# Side-chain swaps in an antibody Fv against a fructose-like EIIA subunit

The target was the fructose-like phosphotransferase system subunit EIIA from Lactobacillaceae.

Target sequence: MTLFDKNHLIMNLDATNQDEVMGDLAQLAYDQGITTDKDQLKKDLLDREKESTTGFGNGVSIPHTKSDVVEEASVFFARGKNDVEWNSLDSKPVNTWVSLMIPTDQSDVHLKLLAQLSRQLMHQDFIDILKNGDEEQVYEAISNIVNV

Starting Fv, numbered sequentially along each chain: VH: DVQLQESGPSLVKPSQTLSLTCSVTGDSITSSDWSWIRKFPGNRLEYMGYVDSRGEATYNPSLKSRISITRDTSKNQYYLDLNSVTTEDTATYYCANDYNGYWGQGTLVTVSA VL: DIVLTQSPATLSVTPGNSVSLSCRASQSVWNGIHWYQQKSHESPRLLIKFTSESASGIPSRFSGSGSGTDFTLSINSVETEDFGMYFCQQVFGDFFTFGGGTKLEIK

A model of the two together, with the target as the first chain:
């Protein structure tokens, strides 16, 4: 089962605030058949964000949640036109998102993906691809981590 | 179920190379990152390094000149080589899966003349 | 390198009482803290992943909290099987460093 495919990317997101970003990520999951309840998925993403920031730093965030309305584990990517406040570790806004949406009964998958992505986000060449790469470069970089 | 098992000598002389094998069953070593961790007398744990799903290794800087971690995907095994050991390298050595929290049983290696 | 400082080094408790174990990181580690239990003659057992996520099969009396640099493992109503060593591990950096451990012992 493929966690991340070419339909999971938004290369030019219009959103200007966190609520809009989470709504657009939930909408993408809905459009891809990953959820039938995008409003609840958006709420679950926002609720997870209230526990602690998912803003990793260097303009990147990993919005993630385990949710009863997620049908299968999925990874999504978004890059935005706008800098959005995310209360990141380095106190800088974000414009790049890698989102993990996981069924509540797949905690092991969730934690493996989170660990793999956080380890890769320590590498500047990976960050550069996420922030500046074209769609194919971003697809390959993320797919090589999560689709193994 | 994933299982990890360390094997190798229990006694190594100073200045020699400590070589250990981790045998993995129940999963492919290409599916995760795999580490070596050691526990010194006195309960101090040290993360030594790992080999990733593509076979590239990353090492703790304090060991970088002495350590090598490699793998053999056909045997589903990965290896630790620690060169130029001293008595301060006496420890219980564990192999571990970095993401699911499975550790081997550990193997005590004593470095002694 | 990210240094984790666990306190106290030893904690004596009467079964039935609740305790909290502290882990402080030398820099922010996001929510990347795992907690392990290690009993005599056993391999470490993962209790809590990423600050607050229980590992599979872990009793609900174990819980984790914290963020940034200050993290806590809480054990509600300690049972006799809970005595042993507890380690925190950061999983934020490229290699995962450990705290010095807290020994939980019967009072």
């Amino acid at each position: 089962m493929t966690l991340f495919d070419k339909n999971h990317l938004i290369m030019n997101l219009d959103a200007t605030n966190q609520d809009e970003v989470m709504g657009d990520l939930a909408q993408l999951a809905y459009d891809q058949g990953i959820t039938t309840d995008k409003d609840q998925l958006k709420k679950d993403l926002l609720d997870r964000e209230k526990e602690s920031t998912t803003g990793f730093g260097n303009g990147v965030s990993i919005p993630h949640t385990k949710s009863d309305v997620v049908e299968e584990a999925s990874v999504f990517f978004a890059r935005g036109k706008n800098d959005v406040e995310w209360n990141s570790l380095d106190s800088k806004p974000v414009n790049t998102w890698v989102s993990l949406m996981i069924p509540t009964d797949q905690s092991d998958v969730h934690l493996k993906l989170l660990a793999q992505l956080s380890r890769q986000l320590m590498h500047q060449d990976f960050i550069d691809i996420l922030k500046n790469g074209d769609e194919e470069q971003v697809y390959e970089a993320i797919s090589n981590i999560v689709n193994v | 179920d994933v299982q990890l098992q360390e094997s190798g000598p229990s006694l190594v002389k100073p200045s020699q190379t400590l070589s250990l094998t981790c045998s993995v069953t129940g999963d492919s070593i290409t599916s995760s990152d795999w580490s070596w961790i050691r526990k010194f007398p006195g309960n101090r744990l040290e993360y030594m390094g790992y080999v990733d799903s593509r076979g590239e290794a990353t090492y703790n800087p304090s060991l970088k000149s002495r350590i090598s971690i490699t793998r053999d995907t056909s045997k589903n095994q990965y290896y630790l080589d620690l060169n130029s050991v001293t008595t301060e390298d006496t420890a219980t050595y564990y192999c571990a899966n970095d993401y699911n929290g499975y550790w081997g049983q550990g193997t005590l290696v004593t470095v002694s003349a | 390198d990210i240094v984790l400082t666990q306190s106290p080094a030893t904690l004596s408790v009467t079964p039935g009482n609740s305790v909290s174990l502290s882990c402080r990181a030398s820099q922010s580690v996001w929510n990347g803290i795992h907690w392990y239990q290690q009993k005599s003659h056993e391999s470490p057992r993962l209790l809590i992943k990423f600050t607050s996520e229980s590992a599979s099969g872990i009793p609900s009396r174990f819980s984790g909290s914290g963020s940034g640099t200050d993290f806590t493992l809480s054990i509600n109503s300690v049972e006799t099987e809970d005595f042993g060593m507890y380690f925190c591990q950061q999983v934020f950096g490229d290699f995962f460093t450990f705290g010095g451990g807290t020994k939980l012992e019967i009072k």

All structures and outcomes were computed predictions, and binding was never measured.

## Light-chain W30E and E53I

Light-chain Trp30 hydrogen-bonded to the target's Thr53 backbone and lay against Thr54, Phe56, Ile62, His64, Leu89 and Leu114; light-chain Glu53 paired with target Lys66. Swapping them for glutamate and isoleucine left predicted affinity about level and the baseline unchanged. The Fv shifted, and heavy-chain contacts with target Gln120 and Asp125 perhaps offset the lost tryptophan.

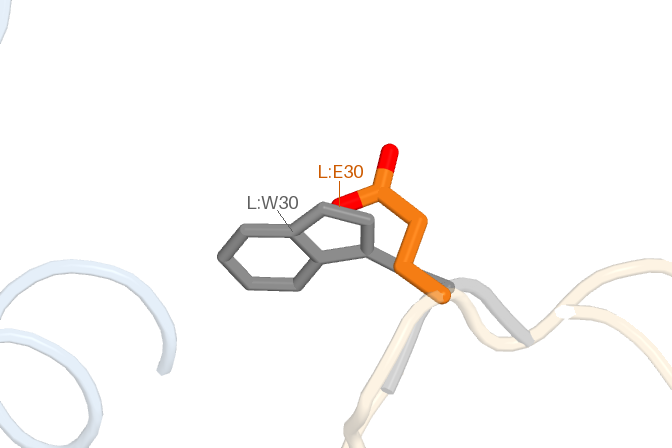
Light-chain W30E, with the old binder overlaid on the new pose (old side chain gray, new orange; target residues, elsewhere blue, are too distant to draw). The close-ups each come from a single predicted structure, whose polar contacts are dashed; the discussion ignores those that don't recur across predictions.

## Heavy-chain Y50K and light-chain F96E

Both original rings rested against target Arg119. With charges in their place, predicted affinity decreased sharply. The glutamate formed a salt bridge with Arg119, but the lysine brought a like charge close, which together with the lost aromatic packing probably outweighed it.

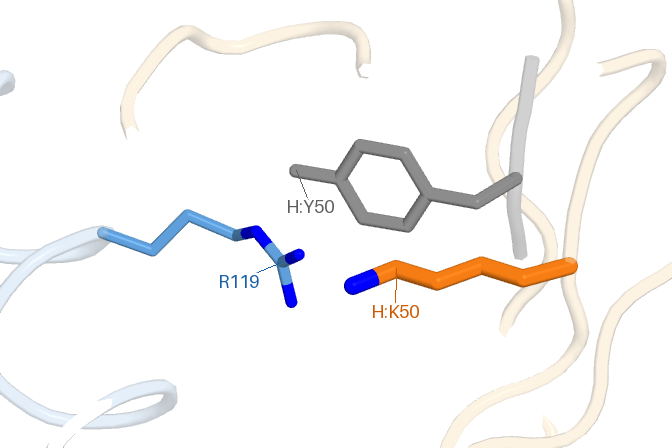
Heavy-chain Y50K beside target Arg119.

## Light-chain W30E and N31E

Glutamates replaced the well-packed light-chain Trp30 and its neighbor Asn31, which grazed target Arg48 and Ser52. This mutant was a far poorer predicted binder. Light-chain Glu31 reached target Leu111, but the pose moved and salt bridges to target Arg119 and Asp108 broke, a likely source of the penalty.

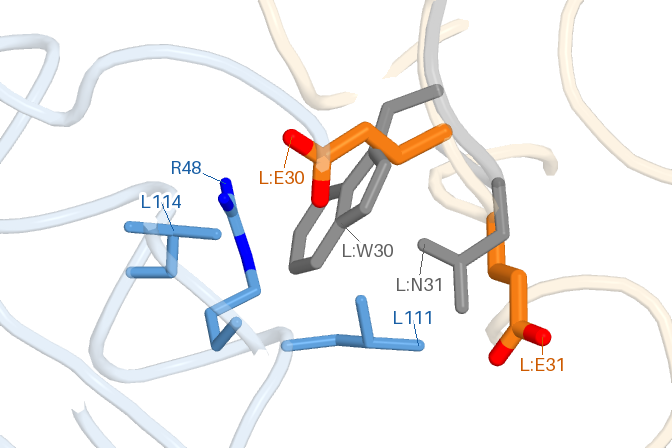
Light-chain W30E and N31E with target Arg48, Leu111 and Leu114, the old binder overlaid on the new pose.

## Heavy-chain D98W and light-chain F50T

Heavy-chain Asp98 paired with target Arg119, while light-chain Phe50 covered target Leu111, Leu114 and Ala115. The swaps were expected to make little difference, and neither was kept. In a shifted pose, the tryptophan took over Leu111 and Ala115, possibly compensating for the missing phenylalanine.

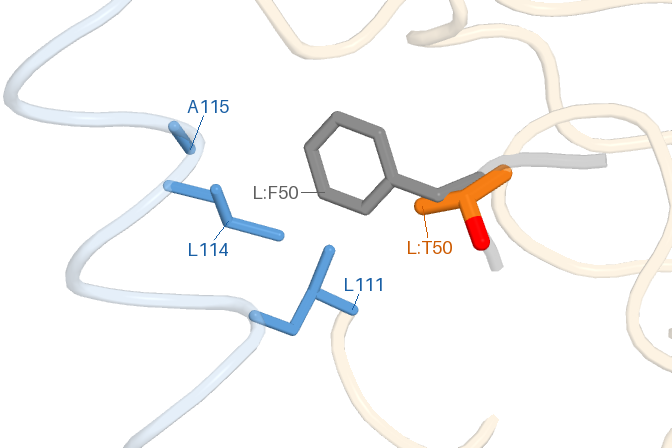
Light-chain F50T with target Leu111, Leu114 and Ala115.

## Heavy-chain S53P and light-chain W30Q, E53I and V91L

Light-chain Trp30 occupied the target's Phe56 patch, light-chain Glu53 paired with target Lys66, and light-chain Val91 brushed target Ser118. Heavy-chain Ser53 had no stable partner. With these swapped, the modelled interface improved, and the mutant became the baseline.

The Fv repositioned, setting light-chain Ile53 against target Ser107 and Asp108. Heavy-chain Arg54 formed a salt bridge with target Asp125, and heavy-chain Thr58 met target His123. The gain may have come from this new seating, although no single swap could be credited.

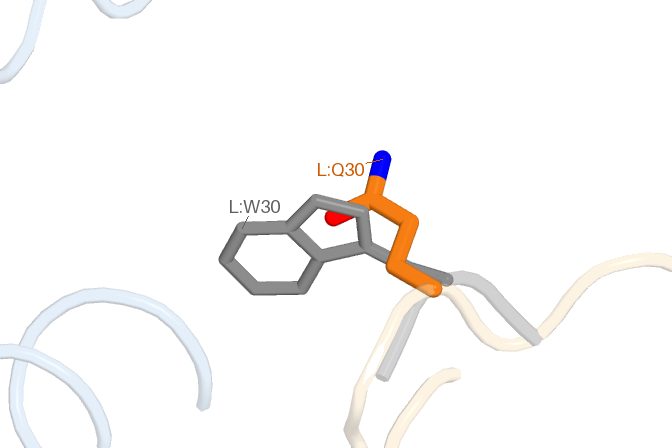
Light-chain W30Q, the old binder overlaid on the new pose, with no target residue near enough to draw.

## Heavy-chain S32N and light-chain F96Q

Heavy-chain Ser32 skimmed target Gln116, and light-chain Phe96 supported target Arg119. The mutant was expected to be a much weaker binder. Glutamine scarcely reached Arg119, suggesting that ring packing mattered more than the salt bridge heavy-chain Asp98 regained there.

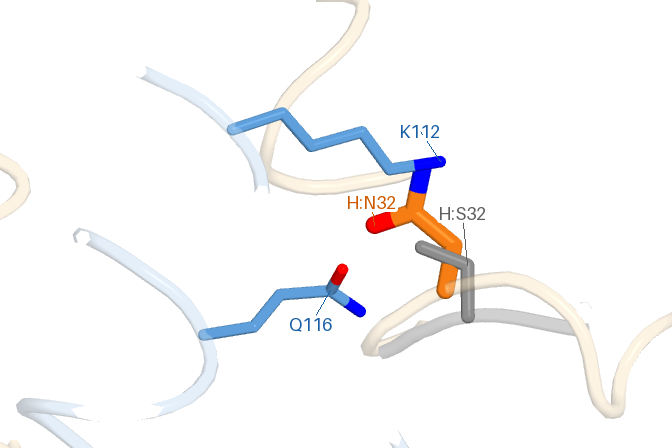
Heavy-chain S32N with target Lys112 and Gln116.

## Heavy-chain T58S and light-chain N31E

Heavy-chain Thr58 leaned on target His123, and light-chain Asn31 grazed target Leu111. Predicted affinity increased with the swaps, and both were carried forward. The new side chains made only glancing contacts, while heavy-chain Asp52 gained a hydrogen bond to target Gln120. These small changes did not clearly explain the gain.

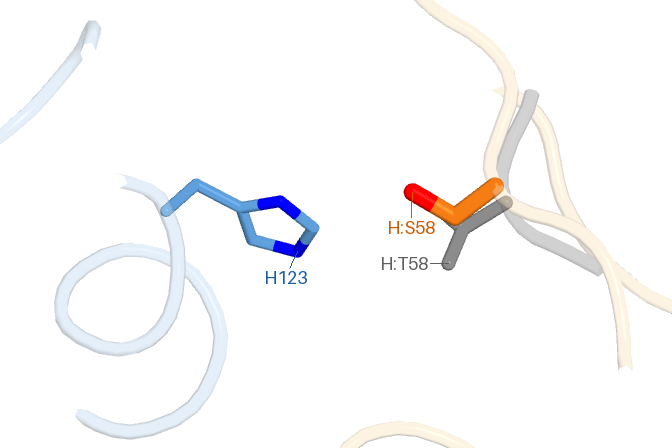
Heavy-chain T58S beside target His123.

## Heavy-chain R54Y and D98Y

Tyrosines replaced heavy-chain Arg54, the partner of target Asp125, and heavy-chain Asp98, at the edge of target Arg119. The pair was expected to hurt greatly. No reliable pose emerged, so the cause remained uncertain.

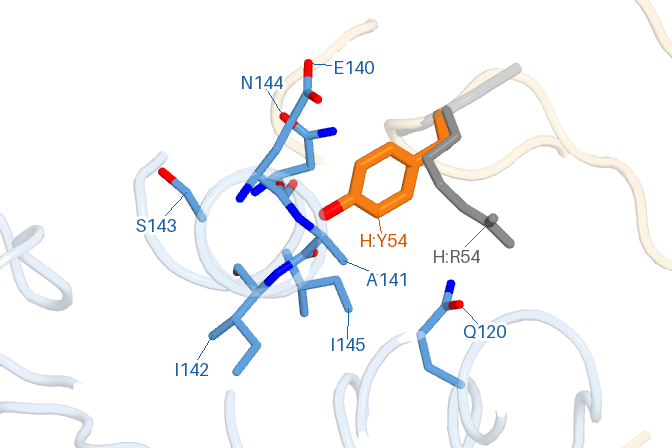
Heavy-chain R54Y overlaid on the earlier pose, with target Gln120 and Glu140 through Ile145.

## Heavy-chain S31P and Y99N, light-chain F92T and G93K

Heavy-chain Ser31 touched target Val148, and heavy-chain Tyr99 spanned target Lys112, Ala115 and Gln116. Light-chain Phe92 and Gly93 both brushed target Met122. Predicted affinity decreased steeply, and the mutant could not be placed with confidence. Losing the tyrosine's broad contact was one plausible cause.

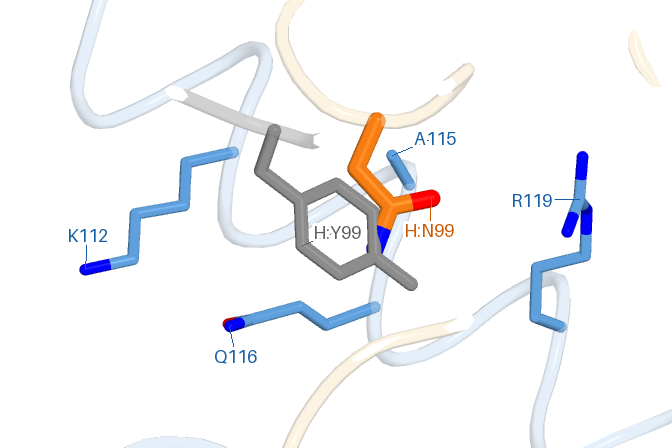
Heavy-chain Y99N with target Lys112, Ala115, Gln116 and Arg119.

## Light-chain I53Y, G93N, D94H and F96E

Light-chain Asp94 gripped target Arg119, Met122 and His123, with light-chain Phe96 and, faintly, Gly93 also meeting that arginine. Light-chain Ile53 lay on target Ser107. After the swaps, the modelled interface deteriorated severely. The pose shifted, and the histidine kept only a trace of contact with Met122. The glutamate's salt bridge to Arg119 apparently could not replace the lost polar network and ring.

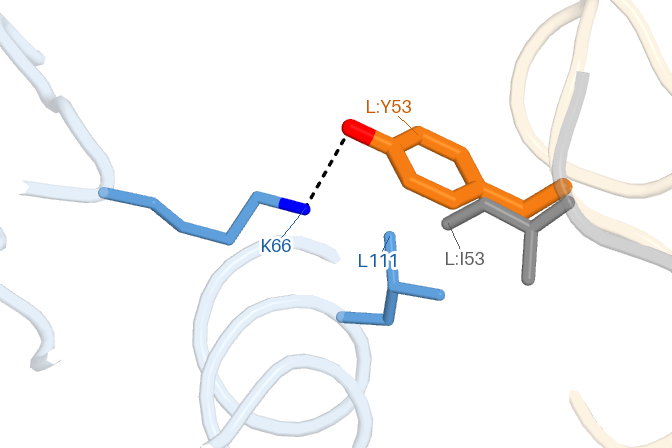
Light-chain I53Y with target Lys66 and Leu111, the old binder overlaid on the new pose.

## Heavy-chain Y50I and light-chain F50Y

Heavy-chain Tyr50 flanked target Arg119 and hydrogen-bonded to target His123; light-chain Phe50 covered target Leu111, Lys112 and Ala115. The mutant was a poorer predicted binder. Isoleucine still met Arg119 but had no hydroxyl for His123, and the new tyrosine left Ala115. Either loss may have contributed, despite fresh hydrogen bonds from heavy-chain Ser58.

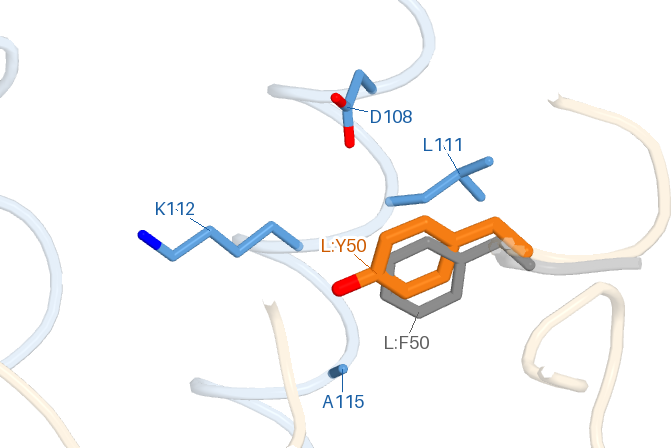
Light-chain F50Y with target Asp108, Leu111, Lys112 and Ala115.

## Light-chain F50L and I53R

Light-chain Phe50 and Ile53 lay along the target's helical stretch from Ser107 to Ala115. Swapping them was expected to hurt substantially. In the altered pose, leucine retained only target Leu111, and arginine approached target Asp108 without forming a salt bridge. Thinner packing was the likely cost.

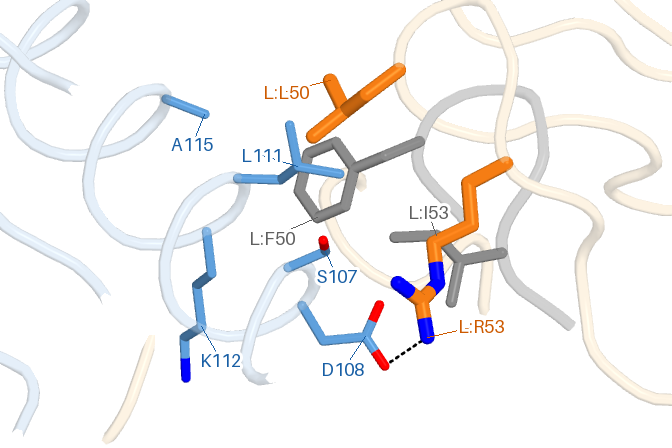
Light-chain F50L and I53R with target Ser107, Asp108, Leu111, Lys112 and Ala115.

## Heavy-chain E56K and light-chain G32L

Neither heavy-chain Glu56 nor light-chain Gly32 had a lasting target contact. The mutant was a better predicted binder and became the baseline.

The lysine formed a salt bridge with target Asp125, while the leucine settled against target Leu111, Leu114 and Ala115, taking the last from light-chain Phe50. Matching an acidic residue and covering a nonpolar surface could both have helped, but their shares were not separated.

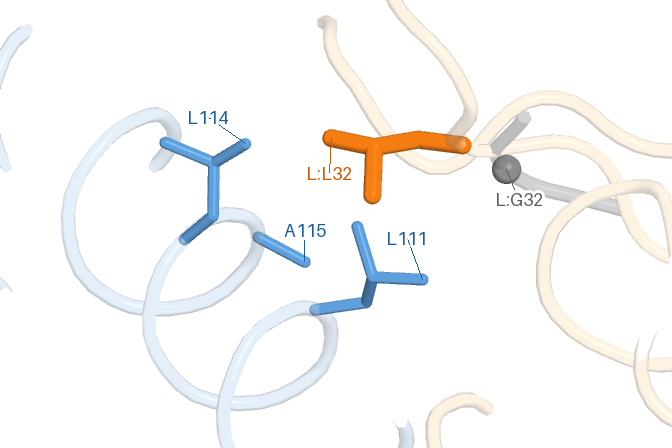
Light-chain G32L with target Leu111, Leu114 and Ala115.

## Heavy-chain R54A and Y99G, light-chain F92Y and F96I

Heavy-chain Arg54 now grazed target Asn144, and heavy-chain Tyr99 still lay over target Ala115. Light-chain Phe92 contacted target Phe56 and Ser118, and light-chain Phe96 met target Arg119. The mutant was expected to be a far weaker binder. The Fv moved, and among the new residues only tyrosine held a contact, with Phe56, pointing to lost packing.

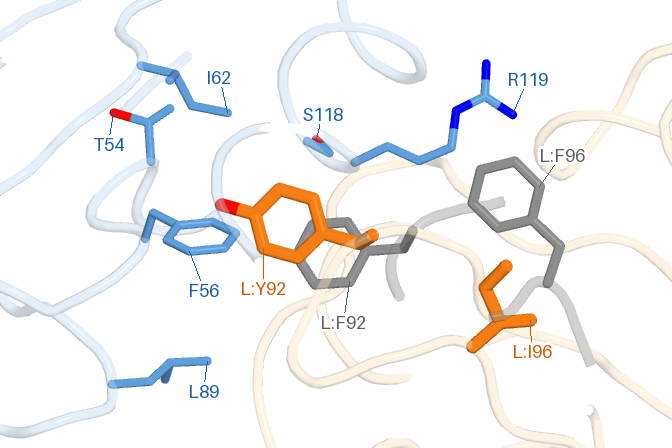
Light-chain F92Y and F96I with target residues including Phe56, Ser118 and Arg119.

## Heavy-chain D33W, R54T and Y99N, light-chain L32F

Heavy-chain Asp33 paired with target Arg119, heavy-chain Arg54 skimmed target Asn144, and heavy-chain Tyr99 and light-chain Leu32 converged on target Ala115. Predicted affinity decreased greatly with the swaps. Without a trustworthy pose, lost charge pairing and crowding by larger rings remained conjectures.

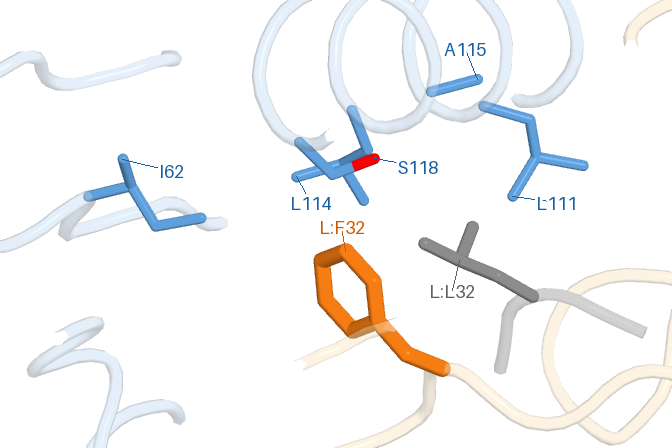
Light-chain L32F with target Ile62, Leu111, Leu114, Ala115 and Ser118.

## Light-chain K49Y and F92S

Light-chain Lys49, a framework residue, paired with target Asp108, while light-chain Phe92 rested on target Phe56 and Ser118. The modelled interface deteriorated markedly in the mutant. The tyrosine hydrogen-bonded to target His110 and the Ser107 backbone, but the serine left Phe56 and the pose shifted. Losing the salt bridges to target Asp108 and Asp125 probably added to the damage.

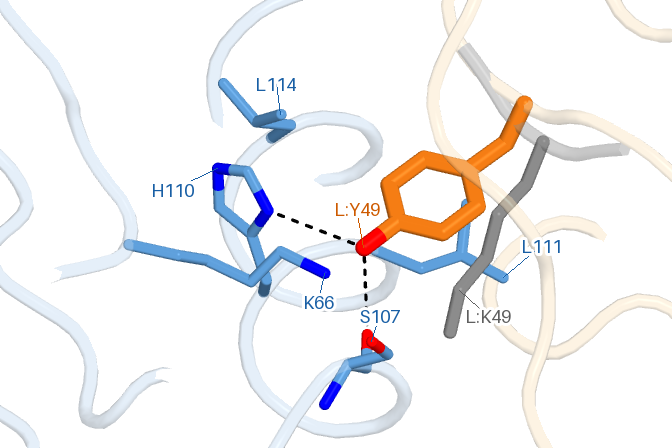
Light-chain K49Y with target residues including Ser107, His110 and Leu111, the old binder overlaid on the new pose.

## The resulting design and what the target favored

The best design carried heavy-chain S53P, E56K and T58S with light-chain W30Q, N31E, G32L, E53I and V91L. It was a far better predicted binder than the starting Fv, with a confidently modelled interface.

Final sequence: VH: DVQLQESGPSLVKPSQTLSLTCSVTGDSITSSDWSWIRKFPGNRLEYMGYVDPRGKASYNPSLKSRISITRDTSKNQYYLDLNSVTTEDTATYYCANDYNGYWGQGTLVTVSA VL: DIVLTQSPATLSVTPGNSVSLSCRASQSVQELIHWYQQKSHESPRLLIKFTSISASGIPSRFSGSGSGTDFTLSINSVETEDFGMYFCQQLFGDFFTFGGGTKLEIK

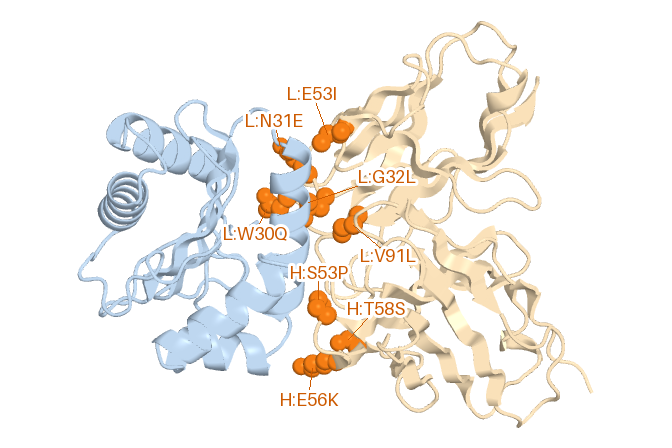
The whole final complex, with the target pale blue, the binder pale orange and side chains that differ from the start as orange spheres.

The predictions favored surrounding target Arg119 with both acids and rings, which suit its charged, flat guanidinium group. Heavy-chain Asp33 and light-chain Asp94 supplied salt bridges, heavy-chain Tyr47 a hydrogen bond, and heavy-chain Tyr50 and light-chain Phe96 the packing. That same Tyr50 and Asp94 also hydrogen-bonded to target His123.

The target helix from Ser107 to Gln116 was best matched by nonpolar or aromatic side chains: light-chain Leu32, Phe50 and Ile53, and heavy-chain Tyr99. Light-chain Phe92 covered target Phe56, while light-chain Lys49 and heavy-chain Lys56 complemented target Asp108 and Asp125, respectively. Light-chain Trp30, despite its extensive contacts, was dispensable in the model when the Fv found other contacts.

The predictions argued against trading the rings around target Arg119 for charged or polar groups, and against removing heavy-chain Tyr99 or light-chain Phe92. Every mutant combined several swaps, so these preferences were inferred from recurring patterns, and context mattered: light-chain N31E accompanied both a large predicted loss and a predicted gain.